Variants of a nanobody against a Bacteroidota PIN domain protein

The target was a PIN domain protein from Bacteroidota: MKQKVFADTNVMVDLLAHRVPFYEAAMRLFSLADRGECTIVVSALSFSTTAYLLERKLNYEDLSLVLRQFASIVEIASVDERTVRKSLSATSGFRDIEDAMQHYAALQTGCDAIVTRNVKDFTQADIPVYTPDEFLAKEV

The starting binder was this nanobody (VHH), numbered sequentially along its chain: QLQLVESGGGLVQAGGSMRLSCAASGTGRVLNGGWHRQAPGKQRELVAKIMLSSTEYDDSVKGRFTISRDNTKNTVYLQMNSLKVEDTAVYYCAASASILGLDVYWGQGTQVTVSS

Backbone model:
């Protein structure tokens, strides 16, 4: 069975902003999804954050093209009132509300794992958490 | 799919400058571009790469060569300064319209000859 994994915003930004030394692992990770070897889910929130970071370097047309291409290789977890309310529940334990929202999105979409550069930010996660390099090494 | 046409090559004296151009046509905008070179009897090697928000250079050309892009013309440039005889090679443009760098297209190459 192909794995379904959630990638956090930083991994998306590593790819699209070409952040060395993290770019290579992000590129390999998303190439798996492009080839259909796994399903990668990102939050709709990640698009907003990534757009904010990239608009300083790209005009609107280029930014839109880049995000459309990225959207074609991933699944996008919605962000609605339920997403927010569940993420704010008393038992989340996360330091960062955005991380809580991403964790909920990973669970809601049925992801088998979370992929992030900052594993310690997801110590409260109910599913395995890997760095991109760790995930790629497991060849799952 | 992209079609790449290089221009700007030729003969130049050592210490001189030259600008190569790589005009892309077809469907798609260049998102990843690069220049490679191949000297006689050698393997093709990367010279410079330009991506959405970053550039990379081979150590042998760092500080002397500058890669750039004009998105309105869908064109990638290589400005070569302080040229050395060792820079003599056929220079090839490479480009992709993919954020993952897939489906790379190549130009036919342009000769750069640096004389002493």
């Amino acid at each position: 069975m192909k794995q379904k994994v959630f990638a956090d915003t930083n991994v998306m930004v590593d790819l699209l902003a070409h952040r060395v030394p993290f770019y290579e692992a992000a590129m390999r990770l998303f190439s798996l999804a492009d080839r259909g070897e796994c399903t990668i889910v990102v939050s709709a929130l990640s698009f907003s954050t990534t757009a904010y970071l990239l608009e300083r370097k790209l005009n609107y047309e280029d930014l839109s093209l880049v995000l459309r291409q990225f959207a074609s290789i991933v699944e996008i977890a919605s962000v609605d009132e339920r997403t927010v309310r569940k993420s704010l529940s008393a038992t989340s334990g996360f330091r960062d509300i955005e991380d809580a929202m991403q964790h909920y999105a990973a669970l809601q979409t049925g992801c088998d794992a979370i992929v992030t550069r900052n594993v310690k930010d997801f110590t409260q996660a109910d599913i395995p958490v890997y760095t991109p390099d760790e995930f790629l090494a497991k060849e799952v | 799919q992209l079609q790449l046409v290089e221009s700007g090559g030729g003969l130049v004296q050592a210490g001189g400058s030259m600008r190569l151009s790589c005009a892309a046509s077809g469907t798609g905008r260049v998102l990843n571009g690069g220049w490679h070179r191949q000297a006689p009897g050698k393997q093709r090697e990367l010279v410079a790469k330009i991506m959405l928000s970053s550039t990379e250079y081979d150590d042998s050309v760092k500080g002397r060569f500058t890669i750039s892009r004009d998105n309105t013309k869908n064109t990638v440039y290589l400005q070569m300064n302080s040229l050395k005889v060792e820079d003599t090679a056929v220079y090839y443009c490479a480009a992709s319209a993919s954020i993952l760098g897939l489906d790379v297209y190549w130009g036919q190459g342009t000769q750069v000859t640096v004389s002493s």

Nothing here was measured; every structure and every effect on binding is a prediction.

Carrying S53D+L100M, the binder was predicted to bind less well than the starting design. In CDR2, Ser53 had hydrogen-bonded to the backbone of target Ala17, and Asp53 traded that bond for a salt bridge with target Lys57. In CDR3, Met100 kept the leucine's contacts with target Leu15 and Phe30, but reached Met27 and Ser31 instead of Asp34. Binder Ile99 also lost touch with target Leu16. Either replacement could have been responsible, and the start remained the working design.

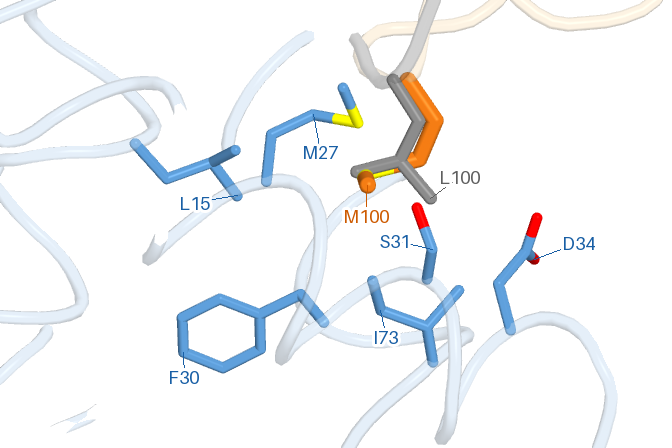
L100M is shown with the old side chain in gray, the new one in orange, and target residues, including Leu15, Met27, Phe30 and Asp34, in blue. In every panel, a dashed line is a polar contact in that particular model; the discussion ignores those that don't recur across predictions.

Against the target, the M51Y form performed better in the predictions and became the working design. Met51, in CDR2, had touched only target His18. Tyr51 kept that contact, lay against target Leu16 and hydrogen-bonded to its backbone. A broad ring with a polar tip plausibly suited this mix of nonpolar surface and exposed backbone. Elsewhere, binder Leu52 and Leu100 gained contact with target Asp62 and Ile73, respectively, while binder Ser53 and Ser54 eased away from the target.

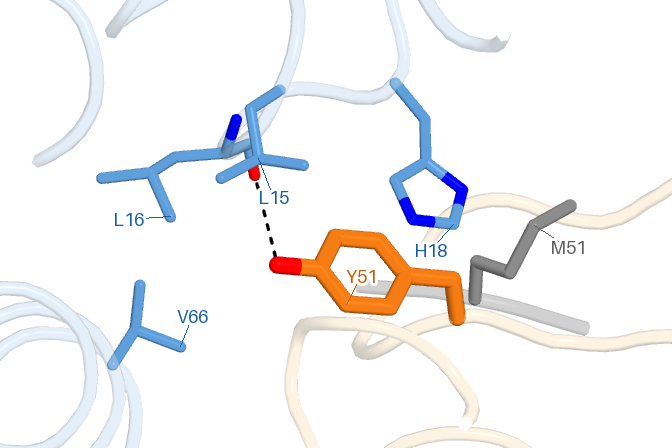
M51Y is shown beside target Leu15, Leu16, His18 and Val66.

With R29K, predicted binding deteriorated sharply versus the working design. Arg29, in CDR1, had formed salt bridges with target Glu61 and Asp62 and rested against Leu65. Lys29 carried the same charge but found no stable partner. The binder shifted on the target, and its Tyr51 left target Leu16 for Leu58 and Val66. Positive charge alone was evidently not enough here, and Arg29 stayed.

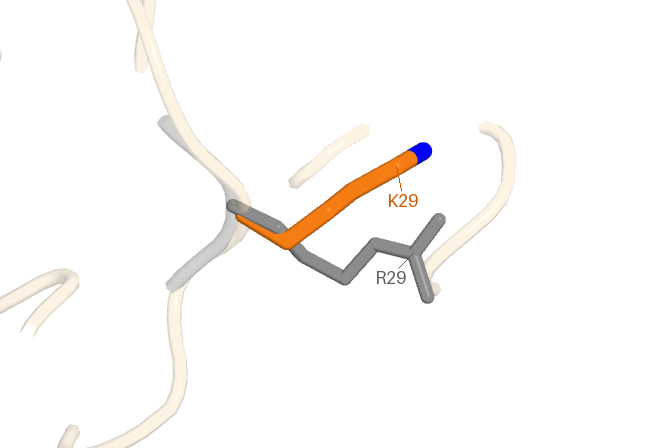
R29K is shown with the old binder laid onto the new pose and no target residue close enough to draw.

Carrying Y51K, the binder was impaired in predicted binding relative to the working design. Lys51 still touched target His18 but lost both the packing and the hydrogen bond with Leu16, and binder Leu100 came away from target Phe30 and Ile73. A flexible, charged chain seemed a poor substitute for the ring, so Tyr51 was retained.

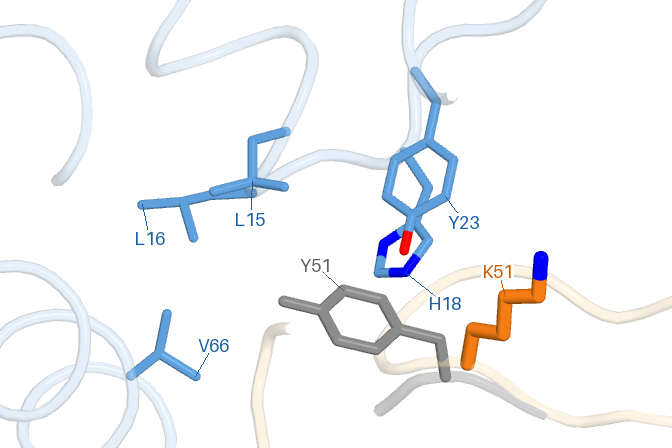
Y51K is shown among target residues including Leu16, His18 and Tyr23.

The R29I form was predicted to perform on a par with the working design. Ile29 gave up the salt bridges to target Glu61 and Asp62 and kept only the contact with Leu65. This suggested that the salt bridges were dispensable, and that nonpolar contact with Leu65, which arginine and isoleucine made but lysine did not, might matter more. The replacement was not carried forward.

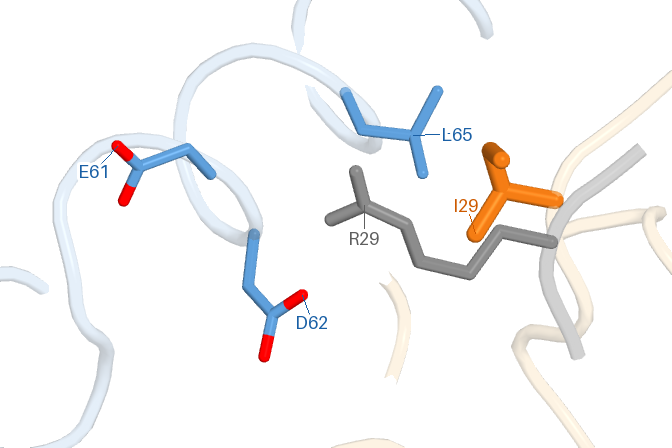
R29I is shown with target Glu61, Asp62 and Leu65.

With S98F, computed binding held steady. Ser98, in CDR3, had only grazed target Gln69, whereas Phe98 lay against both Gln69 and Asp34. These polar partners may have offered little reward for a hydrophobic ring, despite the added contact. The working design kept Ser98.

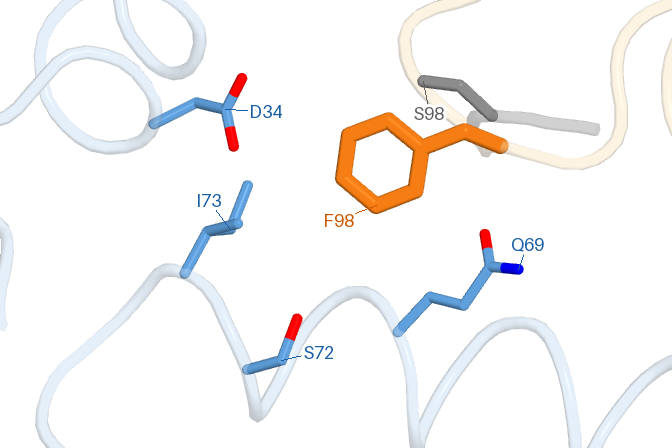
S98F is shown near target Asp34, Gln69, Ser72 and Ile73.

Carrying Y51T+L100Y, the binder was severely impaired in predicted binding, and the working design stood. The variant could not be placed reliably on the target, so there were no new contacts to interpret. Threonine removed the ring that had met target Leu16 and His18, while tyrosine added bulk where Leu100 had fitted among target Leu15, Phe30, Asp34 and Ile73. Their effects could not be separated.

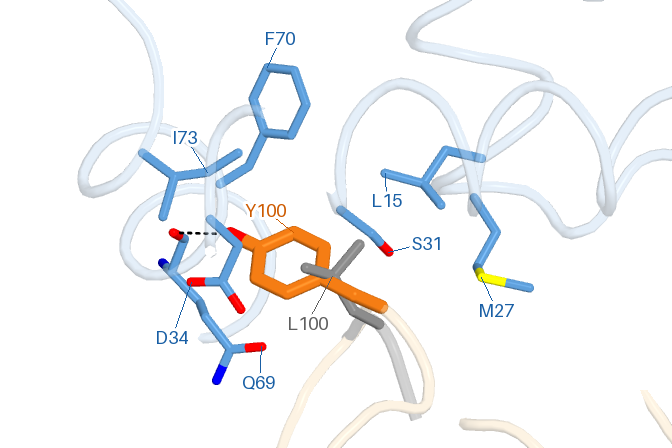
L100Y is shown with target residues including Leu15, Met27, Asp34 and Ile73.

Against the target, the Y51R form was predicted to perform worse than the working design. Arg51 lay against target His18 and hydrogen-bonded to it, and binder Ser53 regained contact with target Lys57, but the tyrosine's interactions with target Leu16 were gone. Like methionine and lysine, arginine offered a flexible chain, which apparently served less well than the ring. Tyr51 again stayed.

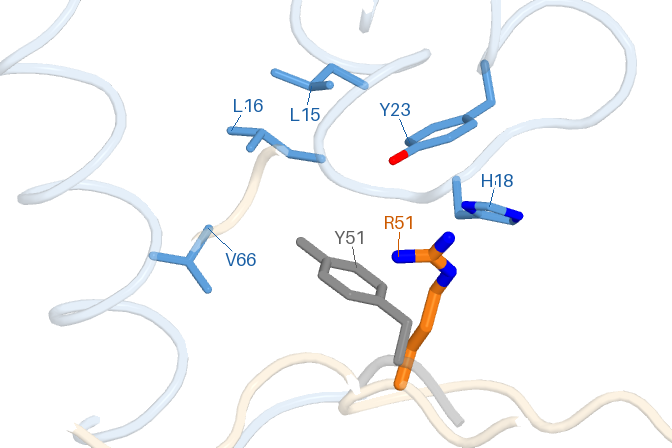
Y51R is shown beside target residues including Leu16, His18 and Val66.

With R29Y+L100Q, modelled binding fell far below that of the working design, and the pair was dropped. No trustworthy arrangement of the complex emerged. Glutamine put a polar amide where leucine had met a largely hydrophobic patch, a plausible cost, but the tyrosine replacing binder Arg29 could equally have been at fault.

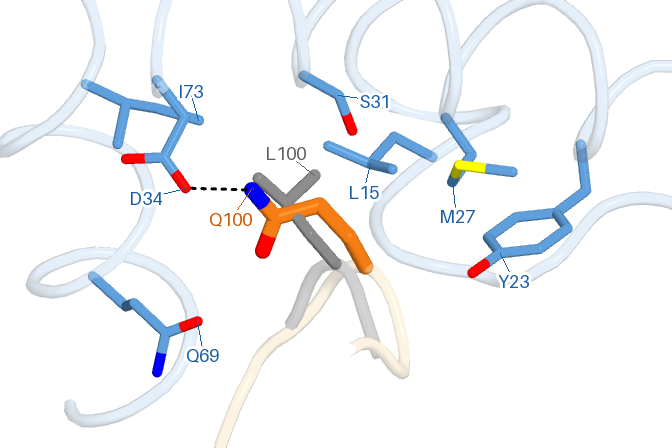
L100Q is shown with target residues including Leu15, Met27, Asp34 and Ile73.

Carrying I99M, the binder was essentially unchanged in predicted binding. Ile99, in CDR3, had nestled among target Leu16, Val66, Gln69 and Phe70. Met99 exchanged Leu16 and Val66 for Ile73 and preserved the hydrogen bond from its own backbone to Gln69. Binder Tyr51 and Leu100 lost their packing with target Leu16 and Ile73, respectively. Gains and losses seemed to cancel, and the working design kept Ile99.

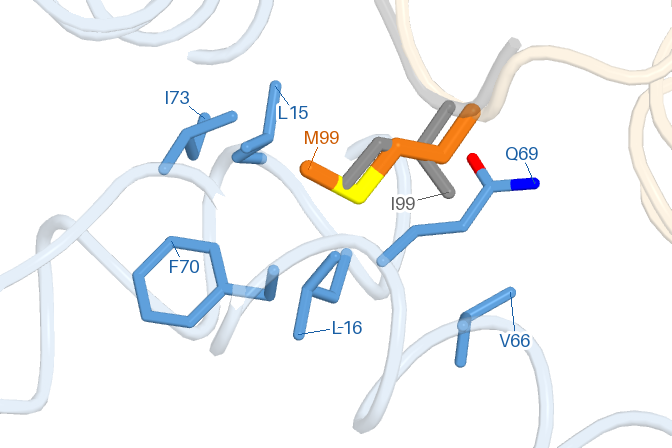
I99M is shown among target residues including Leu16, Val66, Gln69, Phe70 and Ile73.

The Y51G+L52I form performed worse than the working design in the predictions and was set aside. Gly51, with no side chain, made no lasting contact. Its CDR2 neighbour Ile52 still met target Leu58 and Val66 but no longer Asp62, which also lost a salt bridge with binder Arg69. Binder Ser53 and Ser54 recovered their starting contacts without making up the difference. Losing the ring was a likely cause, given the other variants at position 51, though this pair did not isolate it.

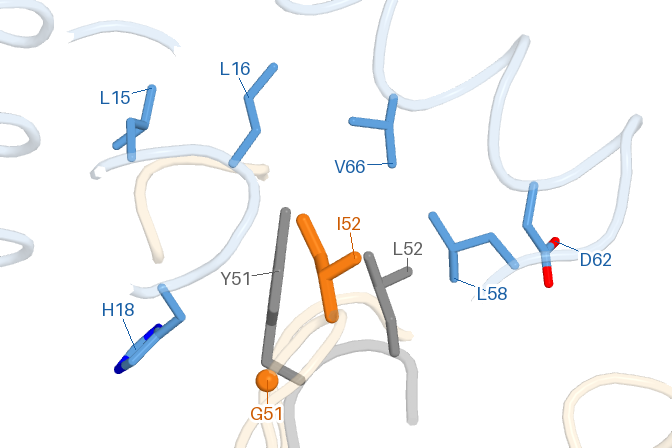
Y51G+L52I is shown with target residues including Leu16, His18, Leu58, Asp62 and Val66.

With L100W, predicted binding deteriorated steeply versus the working design, and the binder had no dependable placement. Because this replacement came alone, it showed that a change at position 100 was enough to upset the modelled complex. Tryptophan was probably too large for the space between target Leu15, Phe30 and Ile73, although no contacts were available to confirm this. Leu100 remained.

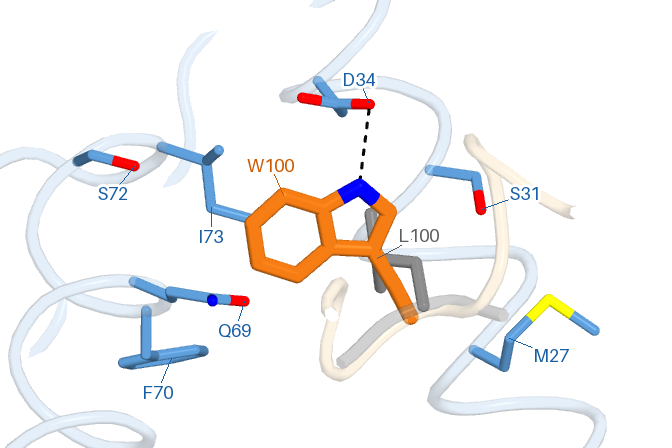
L100W is shown near target residues including Met27, Asp34, Phe70 and Ile73.

Carrying S53V, the binder was improved in predicted binding, and this variant became the working design. Ser53 had merely brushed target Lys57, whereas Val53 settled against Ala17, Leu54, Lys57 and Leu58. Those side chains, including the hydrocarbon stem of the lysine, offered a nonpolar surface that presumably suited valine's methyl groups. Binder Leu52 picked up target Leu16 as Tyr51 lost its packing and hydrogen bond there, so that bond was apparently not essential.

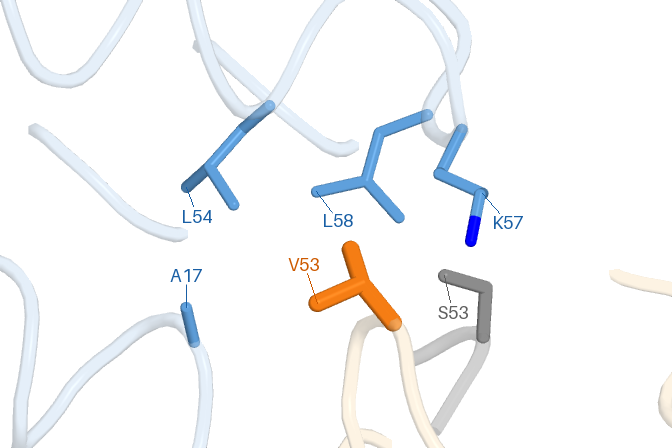
S53V is shown with target Ala17, Leu54, Lys57 and Leu58, the old binder laid onto the new pose.

Against the target, the I99L form was predicted to perform worse than the new working design. Leu99 kept the backbone hydrogen bond to target Gln69 and still touched Leu16 and Phe30, but both it and binder Leu31 lost target Val66. Methionine had also left Val66, without penalty, but had gained Ile73. Leucine gained nothing in return, which may explain the difference. Ile99 was kept.

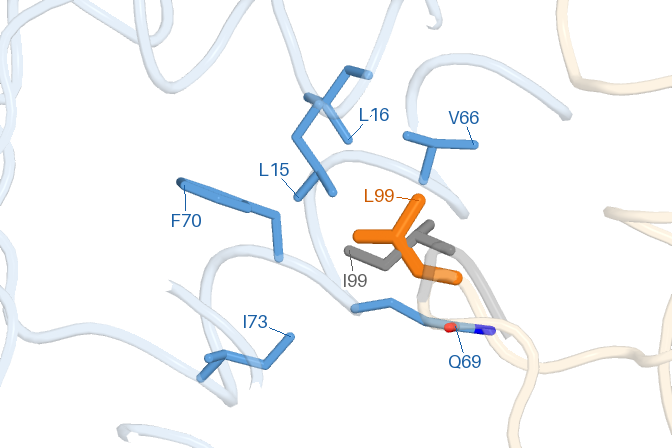
I99L is shown among target residues including Leu16, Val66, Gln69 and Phe70.

With L52I+L102K, computed binding improved over the working design, and both replacements were carried forward. Ile52 retained the leucine's contacts with target Leu16 and Val66 and added Leu58. In CDR3, Leu102 had scarcely reached target Asp34, while Lys102 formed a salt bridge with it. Fuller hydrophobic packing and a complementary charge were both reasonable explanations, but neither replacement was tried alone.

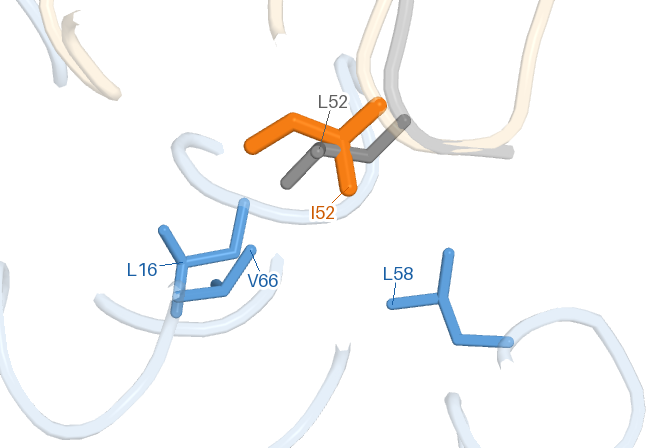
L52I is shown with target Leu16, Leu58 and Val66.

The best design overall carried M51Y+L52I+S53V+L102K. It had a confidently modelled interface and was predicted to bind far better than the start. Its sequence was: QLQLVESGGGLVQAGGSMRLSCAASGTGRVLNGGWHRQAPGKQRELVAKIYIVSTEYDDSVKGRFTISRDNTKNTVYLQMNSLKVEDTAVYYCAASASILGKDVYWGQGTQVTVSS

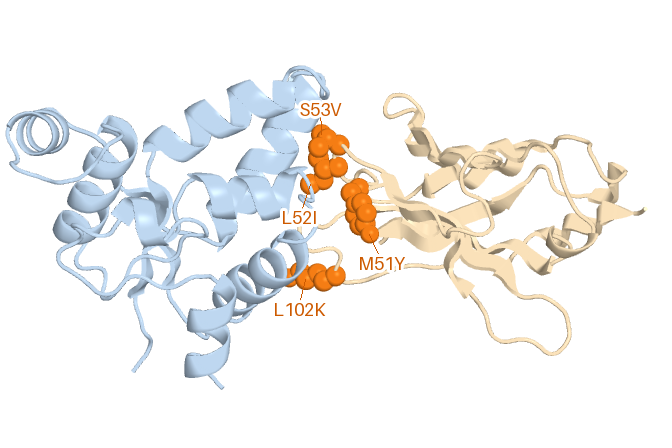
The whole final complex is shown with the target in pale blue, the binder in pale orange, and the side chains that differ from the start as orange spheres.

The predictions favored a binder that covered this target's hydrophobic surface with closely fitting side chains. In CDR3, that meant Leu100 against target Leu15, Phe30 and Ile73, and Ile99 against target Leu16, Val66 and Phe70, with methionine tolerated at 99. The backbones of binder Ala97 and Ile99 hydrogen-bonded to target Gln69. In CDR2, the preference was for tyrosine at 51 beside target His18, a branched hydrophobic residue at 52 against target Leu16 and Val66, and valine at 53 near target Leu54 and Leu58.

Around this core, the favored design met target Asp34 with binder Lys102, and target Asp62 with binder Arg29 and Asn71, although isoleucine served about as well at 29. The predictions argued against lysine at 29, flexible charged side chains at 51, leucine at 99 and tryptophan at 100. Every variant that gave up Leu100 fared worse, though most also carried a second replacement.